The target is a DUF2383 domain-containing protein from Enterobacterales. The site is a helical surface toward its C-terminal end, where nonpolar side chains lie among charged and polar ones.

Target sequence: MSAKFSRGHIMSVNEQSIYDAALARWGHDRQMLKIIDACSQLAGALSRFLTHEQNVGQVCAAAVEVDIMIEQLRSGGMGAIMEDEKIRKLHRLARRLLPQDSPQTTDATFAPDNLINEALDAGEQALALYNRGRSTAADKRLAARFIRKAVGHFWHVAQHCISEAQREATPSREVSA

The starting design is a 66-residue minibinder: MSKELKEIEEKLKKLKSGDIDPHEAILSAFFAFFGINDDEDKLKEFAELLVEFIKLVYEIFIKKKK

Predicted complex (target, then binder):
């Protein structure tokens, strides 16, 4: 086990209570100003680290402050929106990291039957666990993992569909998913 | 039925009837999924609706290209 704080270790009632109390005491606007300050401090720590004026420990300390502030923002009502944006940005990052021969993918290189079959298989495995005669809490948690797997495979199909609609509506050579 | 699951059902109905942009319906389903976090009963109903969405998207976007 690394020495890192796990949200399972800290995301007990105590951590959520701290975030709730901070928001109730100071309000959304003041907490957003604190996020701005934490981001500015991290930028400074990174600059001093890259110029060898500080060690990585200072960067980590500043990064943790930003992490706490972002978690407070997530828990204070923006969580669903932030999660959606995170998925969109991770998809874009994954596309930039994948090898590509061409900016446009044709149907001949896209294997939707495989992705759909993998998504359906994961979804059916989740349903089988839910529909057991003696489903346990552990079975339900495993089923949730299969649902996330199904969503992941289906996400790639959804991105292909979105790219096709953008290509049809906007005849641009630089359109990205 | 939860708010998130009701949204998914509404989007599924509109997708079947053609009353919604299929890409918007798919994105809305993903939003609703991430709003259902820790409720095991919601996740079961979501899994049933997710399988229906996947099959319908296959019929609309992929089967037509055969």
């Amino acid at each position: 086990m690394s020495a890192k704080f796990s949200r399972g270790h800290i995301m007990s009632v105590n951590e959520q209570s701290i975030y709730d109390a901070a928001l109730a005491r100071w309000g959304h606007d003041r907490q957003m100003l604190k996020i701005i300050d934490a981001c500015s401090q991290l930028a400074g720590a990174l600059s001093r680290f890259l110029t060898h004026e500080q060690n990585v420990g200072q960067v980590c300390a500043a990064a943790v402050e930003v992490d706490i502030m972002i978690e407070q923002l997530r828990s204070g009502g923006m969580g669903a929106i932030m999660e959606d944006e995170k998925i969109r940005k991770l998809h874009r990052l994954a596309r930039r990291l994948l090898p590509q021969d061409s900016p446009q993918t044709t149907d001949a290189t896209f294997a939707p039957d495989n992705l759909i079959n993998e998504a359906l298989d994961a979804g059916e495995q989740a349903l089988a666990l839910y529909n057991r005669g003696r489903s346990t809490a552990a079975d339900k948690r495993l089923a949730a993992r299969f649902i996330r797997k199904a969503v992941g495979h289906f996400w790639h199909v959804a991105q292909h569909c979105i790219s096709e609609a953008q290509r049809e509506a906007t005849p641009s050579r630089e359109v990205s998913a | 039925m939860s708010k998130e699951l009701k949204e998914i059902e509404e989007k599924l109905k509109k997708l079947k009837s053609g009353d919604i942009d299929p890409h918007e319906a798919i994105l809305s389903a993903f939003f609703a999924f991430f709003g259902i976090n820790d409720d095991e009963d919601k996740l079961k109903e979501f899994a049933e609706l997710l399988v229906e969405f996947i099959k319908l998207v296959y019929e609309i976007f992929i089967k037509k290209k055969k």

The site runs roughly from target P112 to E164, and the binder meets it with its second and third helices. All structures and outcomes here come from computation, not measurement.

## Variant 1: L50F, I54M, I62V

The interaction made by the L50F, I54M, I62V variant is predicted to gain strength over the starting design. All three positions are on helix 3. Binder L50 only grazes target A150, V151 and F154, whereas the larger F50 packs against them, plausibly filling spare room. M54 keeps the old isoleucine's contacts with target A119, L120 and F154 but gives up I116, and V62 pulls away from target P112.

F50 is the tempting explanation, though the substitutions are not separated. All three carry forward into what I'll call the working design, the best so far.

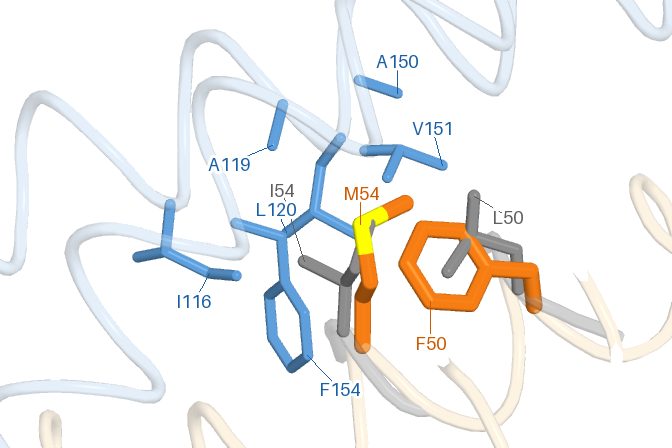
I54M and L50F near target A119, L120, A150, V151 and F154, with old side chains gray, new ones orange and target residues blue. Dashes in these pictures mark polar contacts in a single prediction; the text follows the consensus of the predictions, so the two can differ.

## Variant 2: P22L, Y58H

Under P22L and Y58H, the modelled interface becomes stronger. On helix 2, binder P22 has no lasting contact, while L22 reaches target C161. On helix 3, H58 rests on target I116 just as tyrosine did. Binder I26 and F61 also pick up target C161 and V157, respectively. Better nonpolar coverage around C161 may account for the gain, and both substitutions are kept.

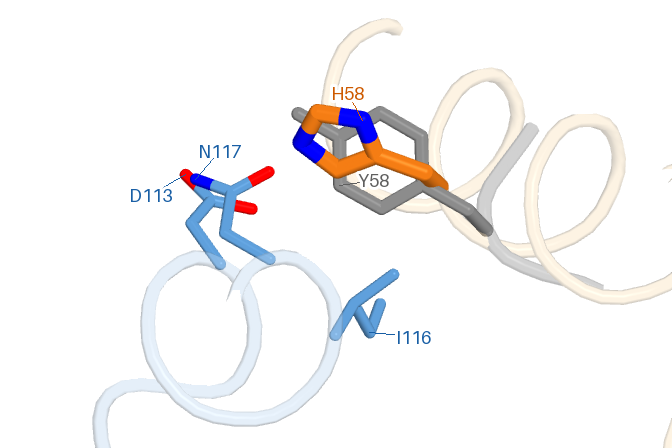
Y58H beside target D113, I116 and N117.

## Variant 3: H23E, F33H

The H23E, F33H variant, set against the working design, is a far weaker binder in the prediction. Before the change, binder H23 lies on target I162 and A165, and F33 on target I147, R148 and V151. Afterward the complex cannot be placed reliably, so there are no new contacts to read. Both helix 2 substitutions add polarity against largely greasy surface, a likely cost. Neither is kept.

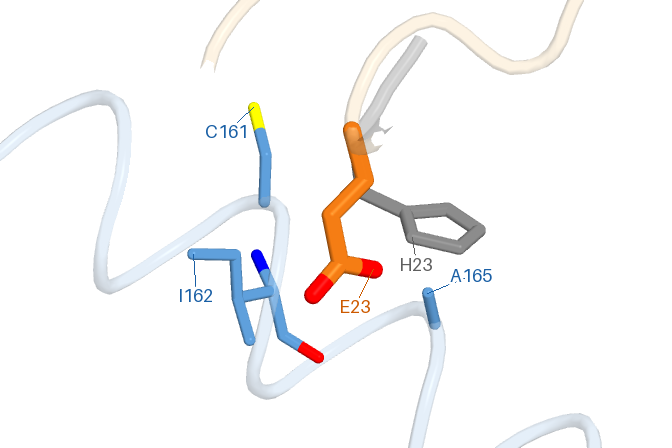
H23E laid onto the earlier pose, near target C161, I162 and A165.

## Variant 4: L27E, F50L

L27E with F50L, applied to this binder, is expected to yield a much looser complex. Binder L27 sits against target I162, but glutamate only brushes I162 and H91. Returning position 50 to leucine keeps target F154 and loses A150 and V151. Each substitution thins the nonpolar packing, so either could be responsible. The working design stands.

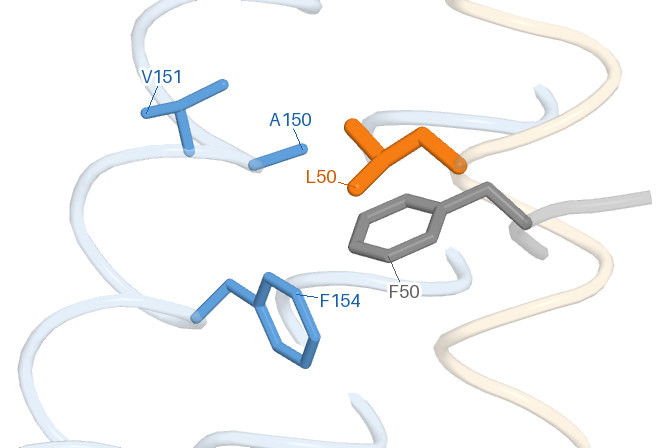
F50L opposite target A150, V151 and F154.

## Variant 5: F46Y, E48D, F50L

Modelled here are F46Y, E48D and F50L, and they appear to impair binding severely. No dependable pose emerges. In the working design, binder F46 covers target I147 and V151, and E48 leans on target L127. Tyrosine brings a hydroxyl that may lack a partner, aspartate shortens the reach, and F50L again removes a ring from the middle of the site. The set is dropped.

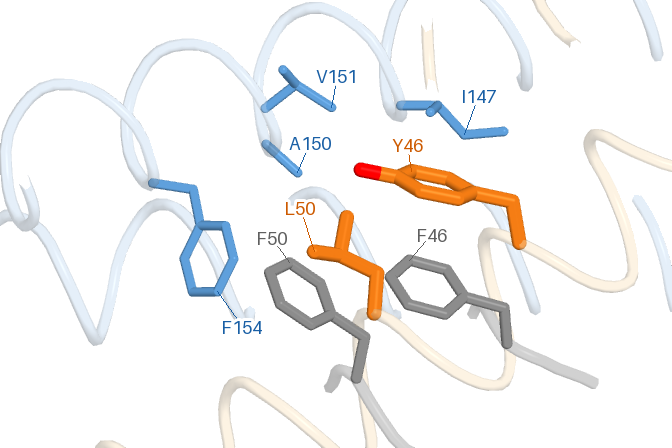
F50L and F46Y with target I147, A150, V151 and F154.

## Variant 6: I26V, K44L, M54F

The interaction made by the I26V, K44L, M54F variant loses a great deal of predicted strength, and its geometry is uncertain. Binder I26 had touched target F154, A158 and C161, K44 had lain along target Y130, and M54 had fitted among target A119, L120 and F154. A rigid ring may not fit where flexible methionine does, though the shorter side chains at 26 and 44 could also matter. None carries forward.

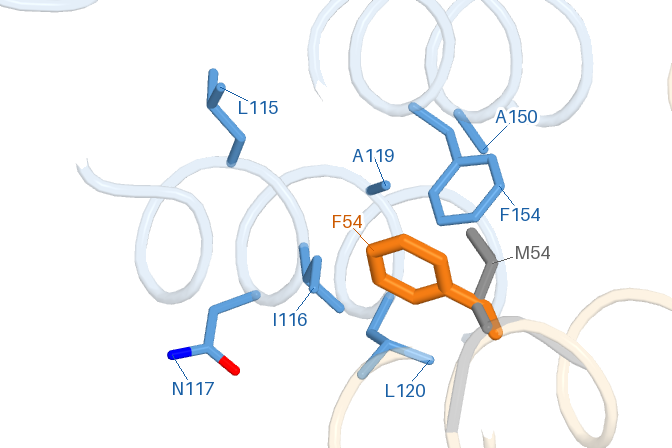
M54F laid onto the earlier pose, among target I116, A119, L120, A150 and F154.

## Variant 7: F30L, D38I, F50W

Under F30L, D38I and F50W, the computed interface becomes far weaker, with no trustworthy arrangement of the chains. Binder F30 had spanned target V151, F154, W155 and A158, while the loop residue D38 only skimmed target R148. Tryptophan could be too bulky for the space F50 fills, but leucine's shape at 30 or an altered loop could equally be at fault. All three are discarded.

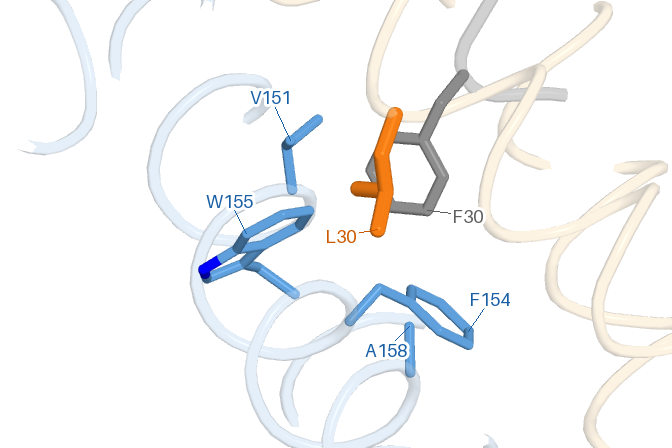
F30L near target V151, F154, W155 and A158.

## Variant 8: F33Y, A47V, M54F

The F33Y, A47V, M54F variant is predicted to be a much weaker binder than the working design, and it finds no convincing pose. Every substitution adds bulk at an existing contact. Binder A47, for example, sits against target Y130 and I147, where a branched valine may not have room. M54F has now appeared in two heavy losses, which is suggestive but does not isolate it. Nothing is kept.

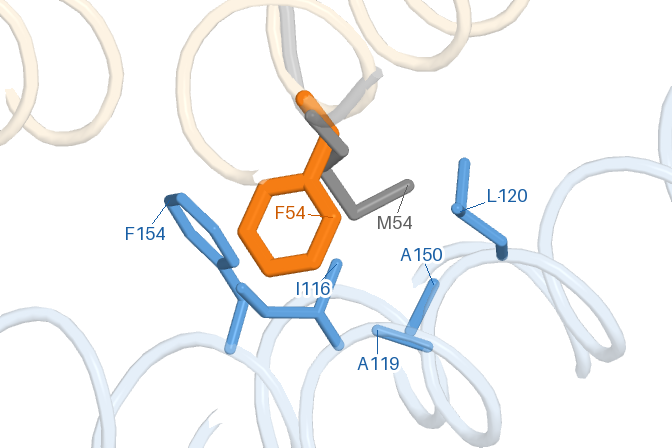
M54F laid onto the earlier pose, facing target I116, A119, L120, A150 and F154.

## Variant 9: F34Y, E48I

F34Y with E48I yields a binder about equivalent to the working design in the model. Binder residue 34, on helix 2, trades target L97 for I81, both outside the main site. I48 makes only glancing contact with target L127, where glutamate had packed. These positions look peripheral, unless the effects cancel, and the working design is unchanged.

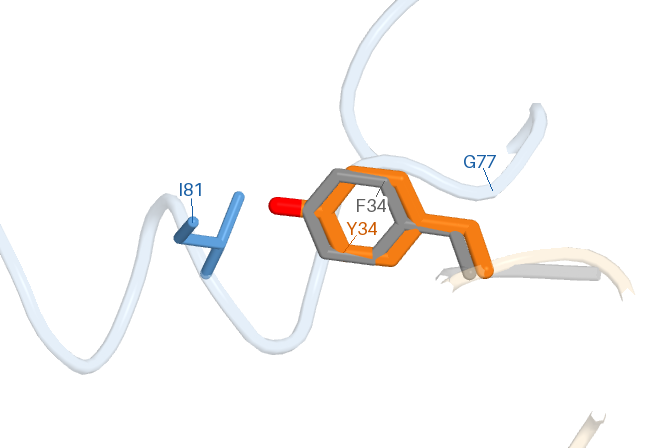
F34Y near target G77 and I81, with the old binder laid onto the new pose.

## Variant 10: F33H

F33H is modelled alone, and it appears to impair binding greatly, leaving no reliable pose. Phenylalanine here covers target I147, R148 and V151. Histidine is also a flat ring, but smaller and more polar, so the likely lesson is that this patch needs a broad nonpolar face. This substitution could explain the loss in variant 3 by itself. F33 stays.

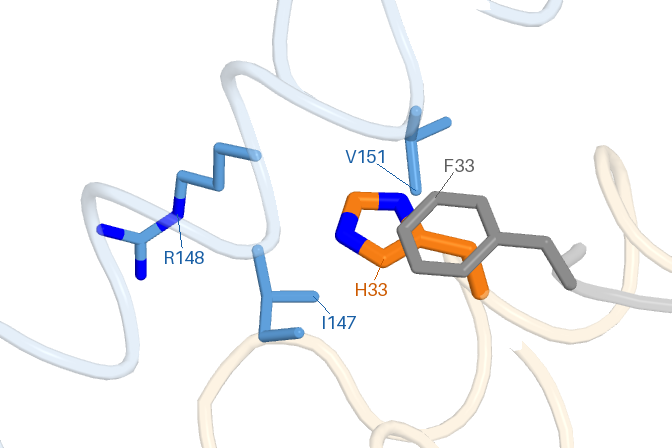
F33H against target I147, R148 and V151.

## Variant 11: E40V, K44R, F46W

The interaction made by the E40V, K44R, F46W variant is expected to lose strength against the working design. Locally things look fine: binder V40 still touches target K140, R44 keeps target Y130 and adds a hydrogen bond to N131, and W46 still covers target I147 and V151.

However, the whole binder shifts, and its L22, F33 and A47 come off target C161, V151 and Y130, respectively. The bulkier tryptophan may drive that movement, and the contacts gained apparently do not make up for it. The set is dropped.

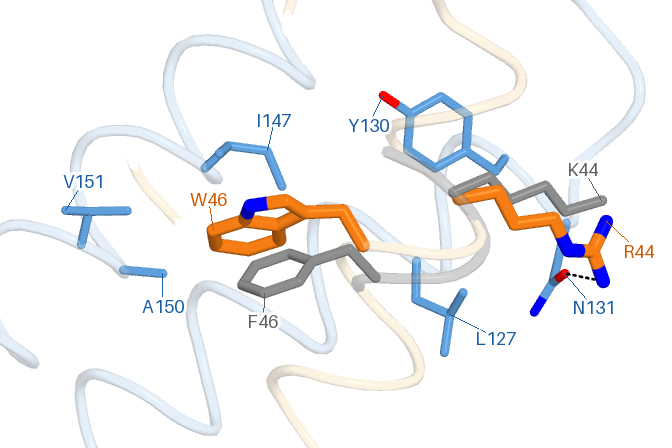
F46W and K44R near target Y130, N131, I147 and V151.

## Variant 12: F30I

Under F30I, the predicted interface becomes far stronger. Isoleucine keeps target V151 and W155 while giving up F154 and A158. Binder L27 moves from target I162 onto A158, and M54 gains target A150, although binder H23 and I26 each shed some contact.

The contacts alone don't explain so large a gain. Perhaps the compact, branched side chain lets the helices seat better. The leucine in variant 7 came with other substitutions, so we can't say whether any smaller residue would do. F30I joins the working design.

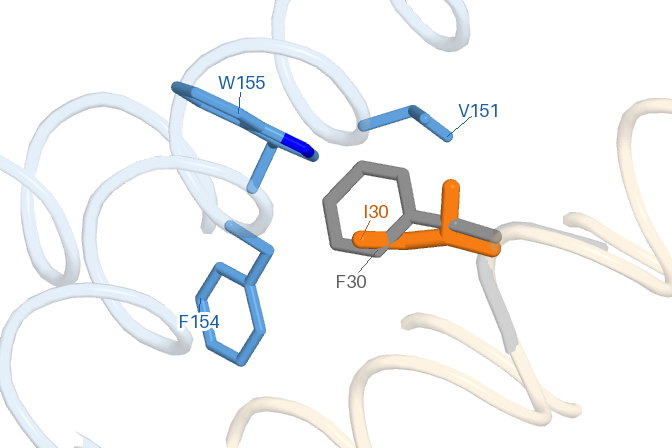
F30I beside target V151, F154 and W155, with the old binder laid onto the new pose.

## Variant 13: H23E, L27E

The H23E, L27E variant, set against the new working design, is a far weaker binder by computation. Binder E23 holds target I162 but loses C161. E27 leaves target A158 for H91 and W155 and forms a salt bridge with R95, while binder L22 loses target C161. A salt bridge seems poor compensation for disturbing this nonpolar patch, probably because carboxylates are costly to strip of water. Neither is kept.

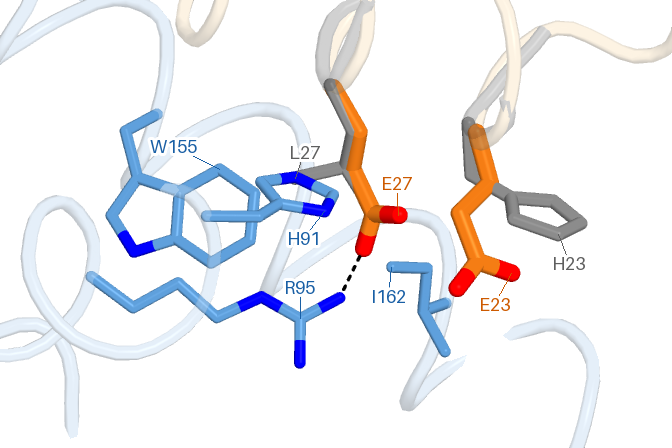
L27E and H23E near target H91, R95, W155 and I162, with the old binder laid onto the new pose.

## Variant 14: V51T

V51T yields predicted binding on a par with the working design. Binder V51 contacts target G123 and L127, and threonine retains L127, while binder K55 gains target L120. Threonine has nearly valine's shape, and its hydroxyl is presumably tolerated because this spot is near the interface rim. With no clear gain, V51 stays.

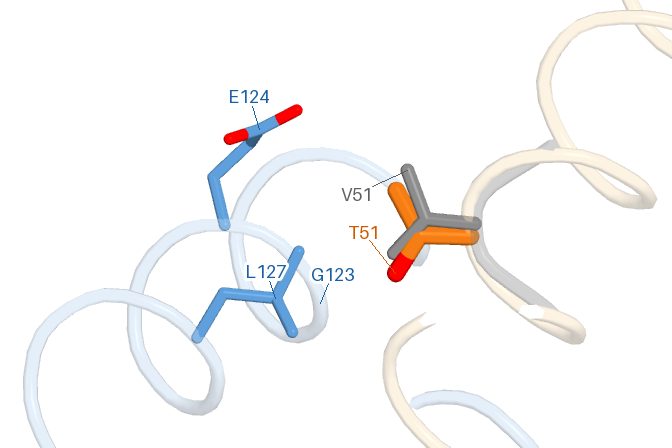
V51T near target G123, E124 and L127, with the old binder laid onto the new pose.

## Variant 15: H23E, L27E, F61Y

Here the model has H23E, L27E and F61Y, and they appear to impair binding badly. Binder E23 again loses target C161, and E27 exchanges target A158 for a hydrogen bond to H91. At the end of helix 3, F61 had covered target P112, I116, V157 and C161, but tyrosine retains only C161. The glutamates already cause a large predicted loss without F61Y, so its share is unclear. All are dropped.

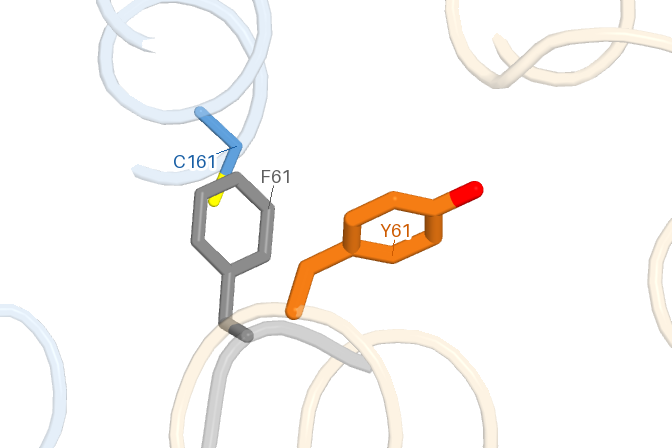
F61Y beside target C161, with the old binder laid onto the new pose.

## Variant 16: F33L, E40K

The interaction made by the F33L, E40K variant is computed to lose much of its strength, with no credible pose. Leucine is nonpolar but may not cover target I147, R148 and V151 as binder F33 does. Binder E40 only grazes target K140, yet lysine there would put like charges close together. Neither carries forward.

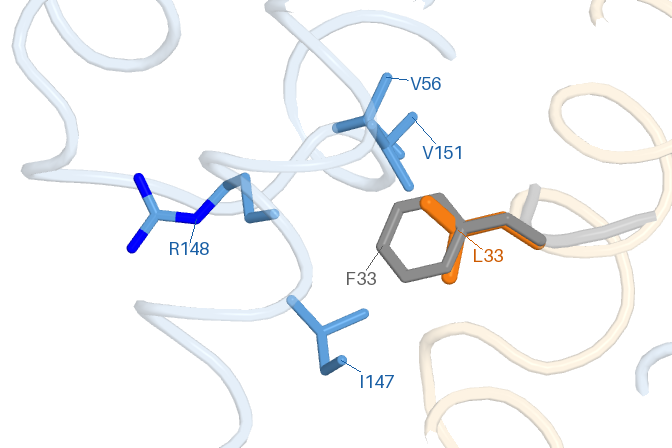
F33L laid onto the earlier pose, near target I147, R148 and V151.

## Variant 17: D38F, F46K

Under D38F and F46K, the modelled interface becomes far weaker, and the binder's placement is unresolved. Binder D38 has no regular target contact to lose, although phenylalanine could disturb its loop. F46K looks the likelier cause, since it puts a charge where a ring covered target I147 and V151. Both are discarded.

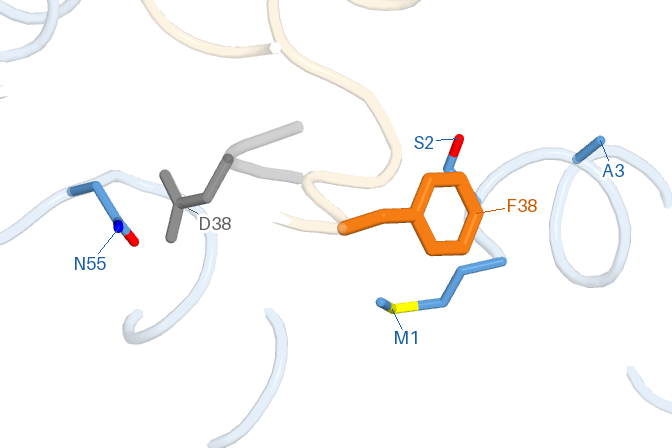
D38F laid onto the earlier pose, near target M1, S2, A3 and N55.

## What this target wants

The best design overall is variant 12, carrying P22L, F30I, L50F, I54M, Y58H and I62V. It is predicted to bind far better than the start, with a confidently modelled interface.

Final sequence: MSKELKEIEEKLKKLKSGDIDLHEAILSAIFAFFGINDDEDKLKEFAELFVEFMKLVHEIFVKKKK

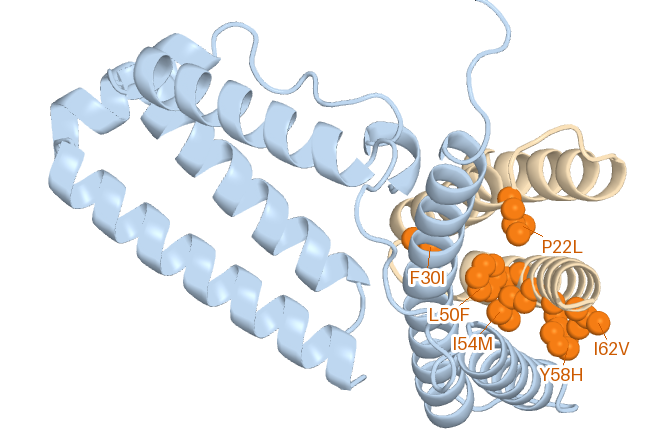
The final complex, with the target pale blue, the binder pale orange and side chains that differ from the start shown as orange spheres.

The predictions favor close-fitting nonpolar side chains along the target stripe of I147, A150, V151, F154, W155, A158 and C161. On the binder, the clearest evidence is for isoleucine over phenylalanine at 30 and phenylalanine over histidine at 33. Combined substitutions also support phenylalanine at 46 and 50, a small residue at 47, flexible methionine at 54, and leucine at 22 and 27. Binder F61 covers target P112, I116, V157 and C161 at one end.

Charge fits at the rim, where binder K55, K64 and K65 pair with target E124, E164 and D113, respectively, though those salt bridges are not tested individually. Binder positions 34, 48 and 51 seem tolerant of the changes in variants 9 and 14.

The predictions disfavor glutamates at binder 23 and 27 together, polar groups against target I147 and V151, and probably larger side chains at binder 46, 47, 50 and 54. They also caution against trading nonpolar fit for a new hydrogen bond or salt bridge.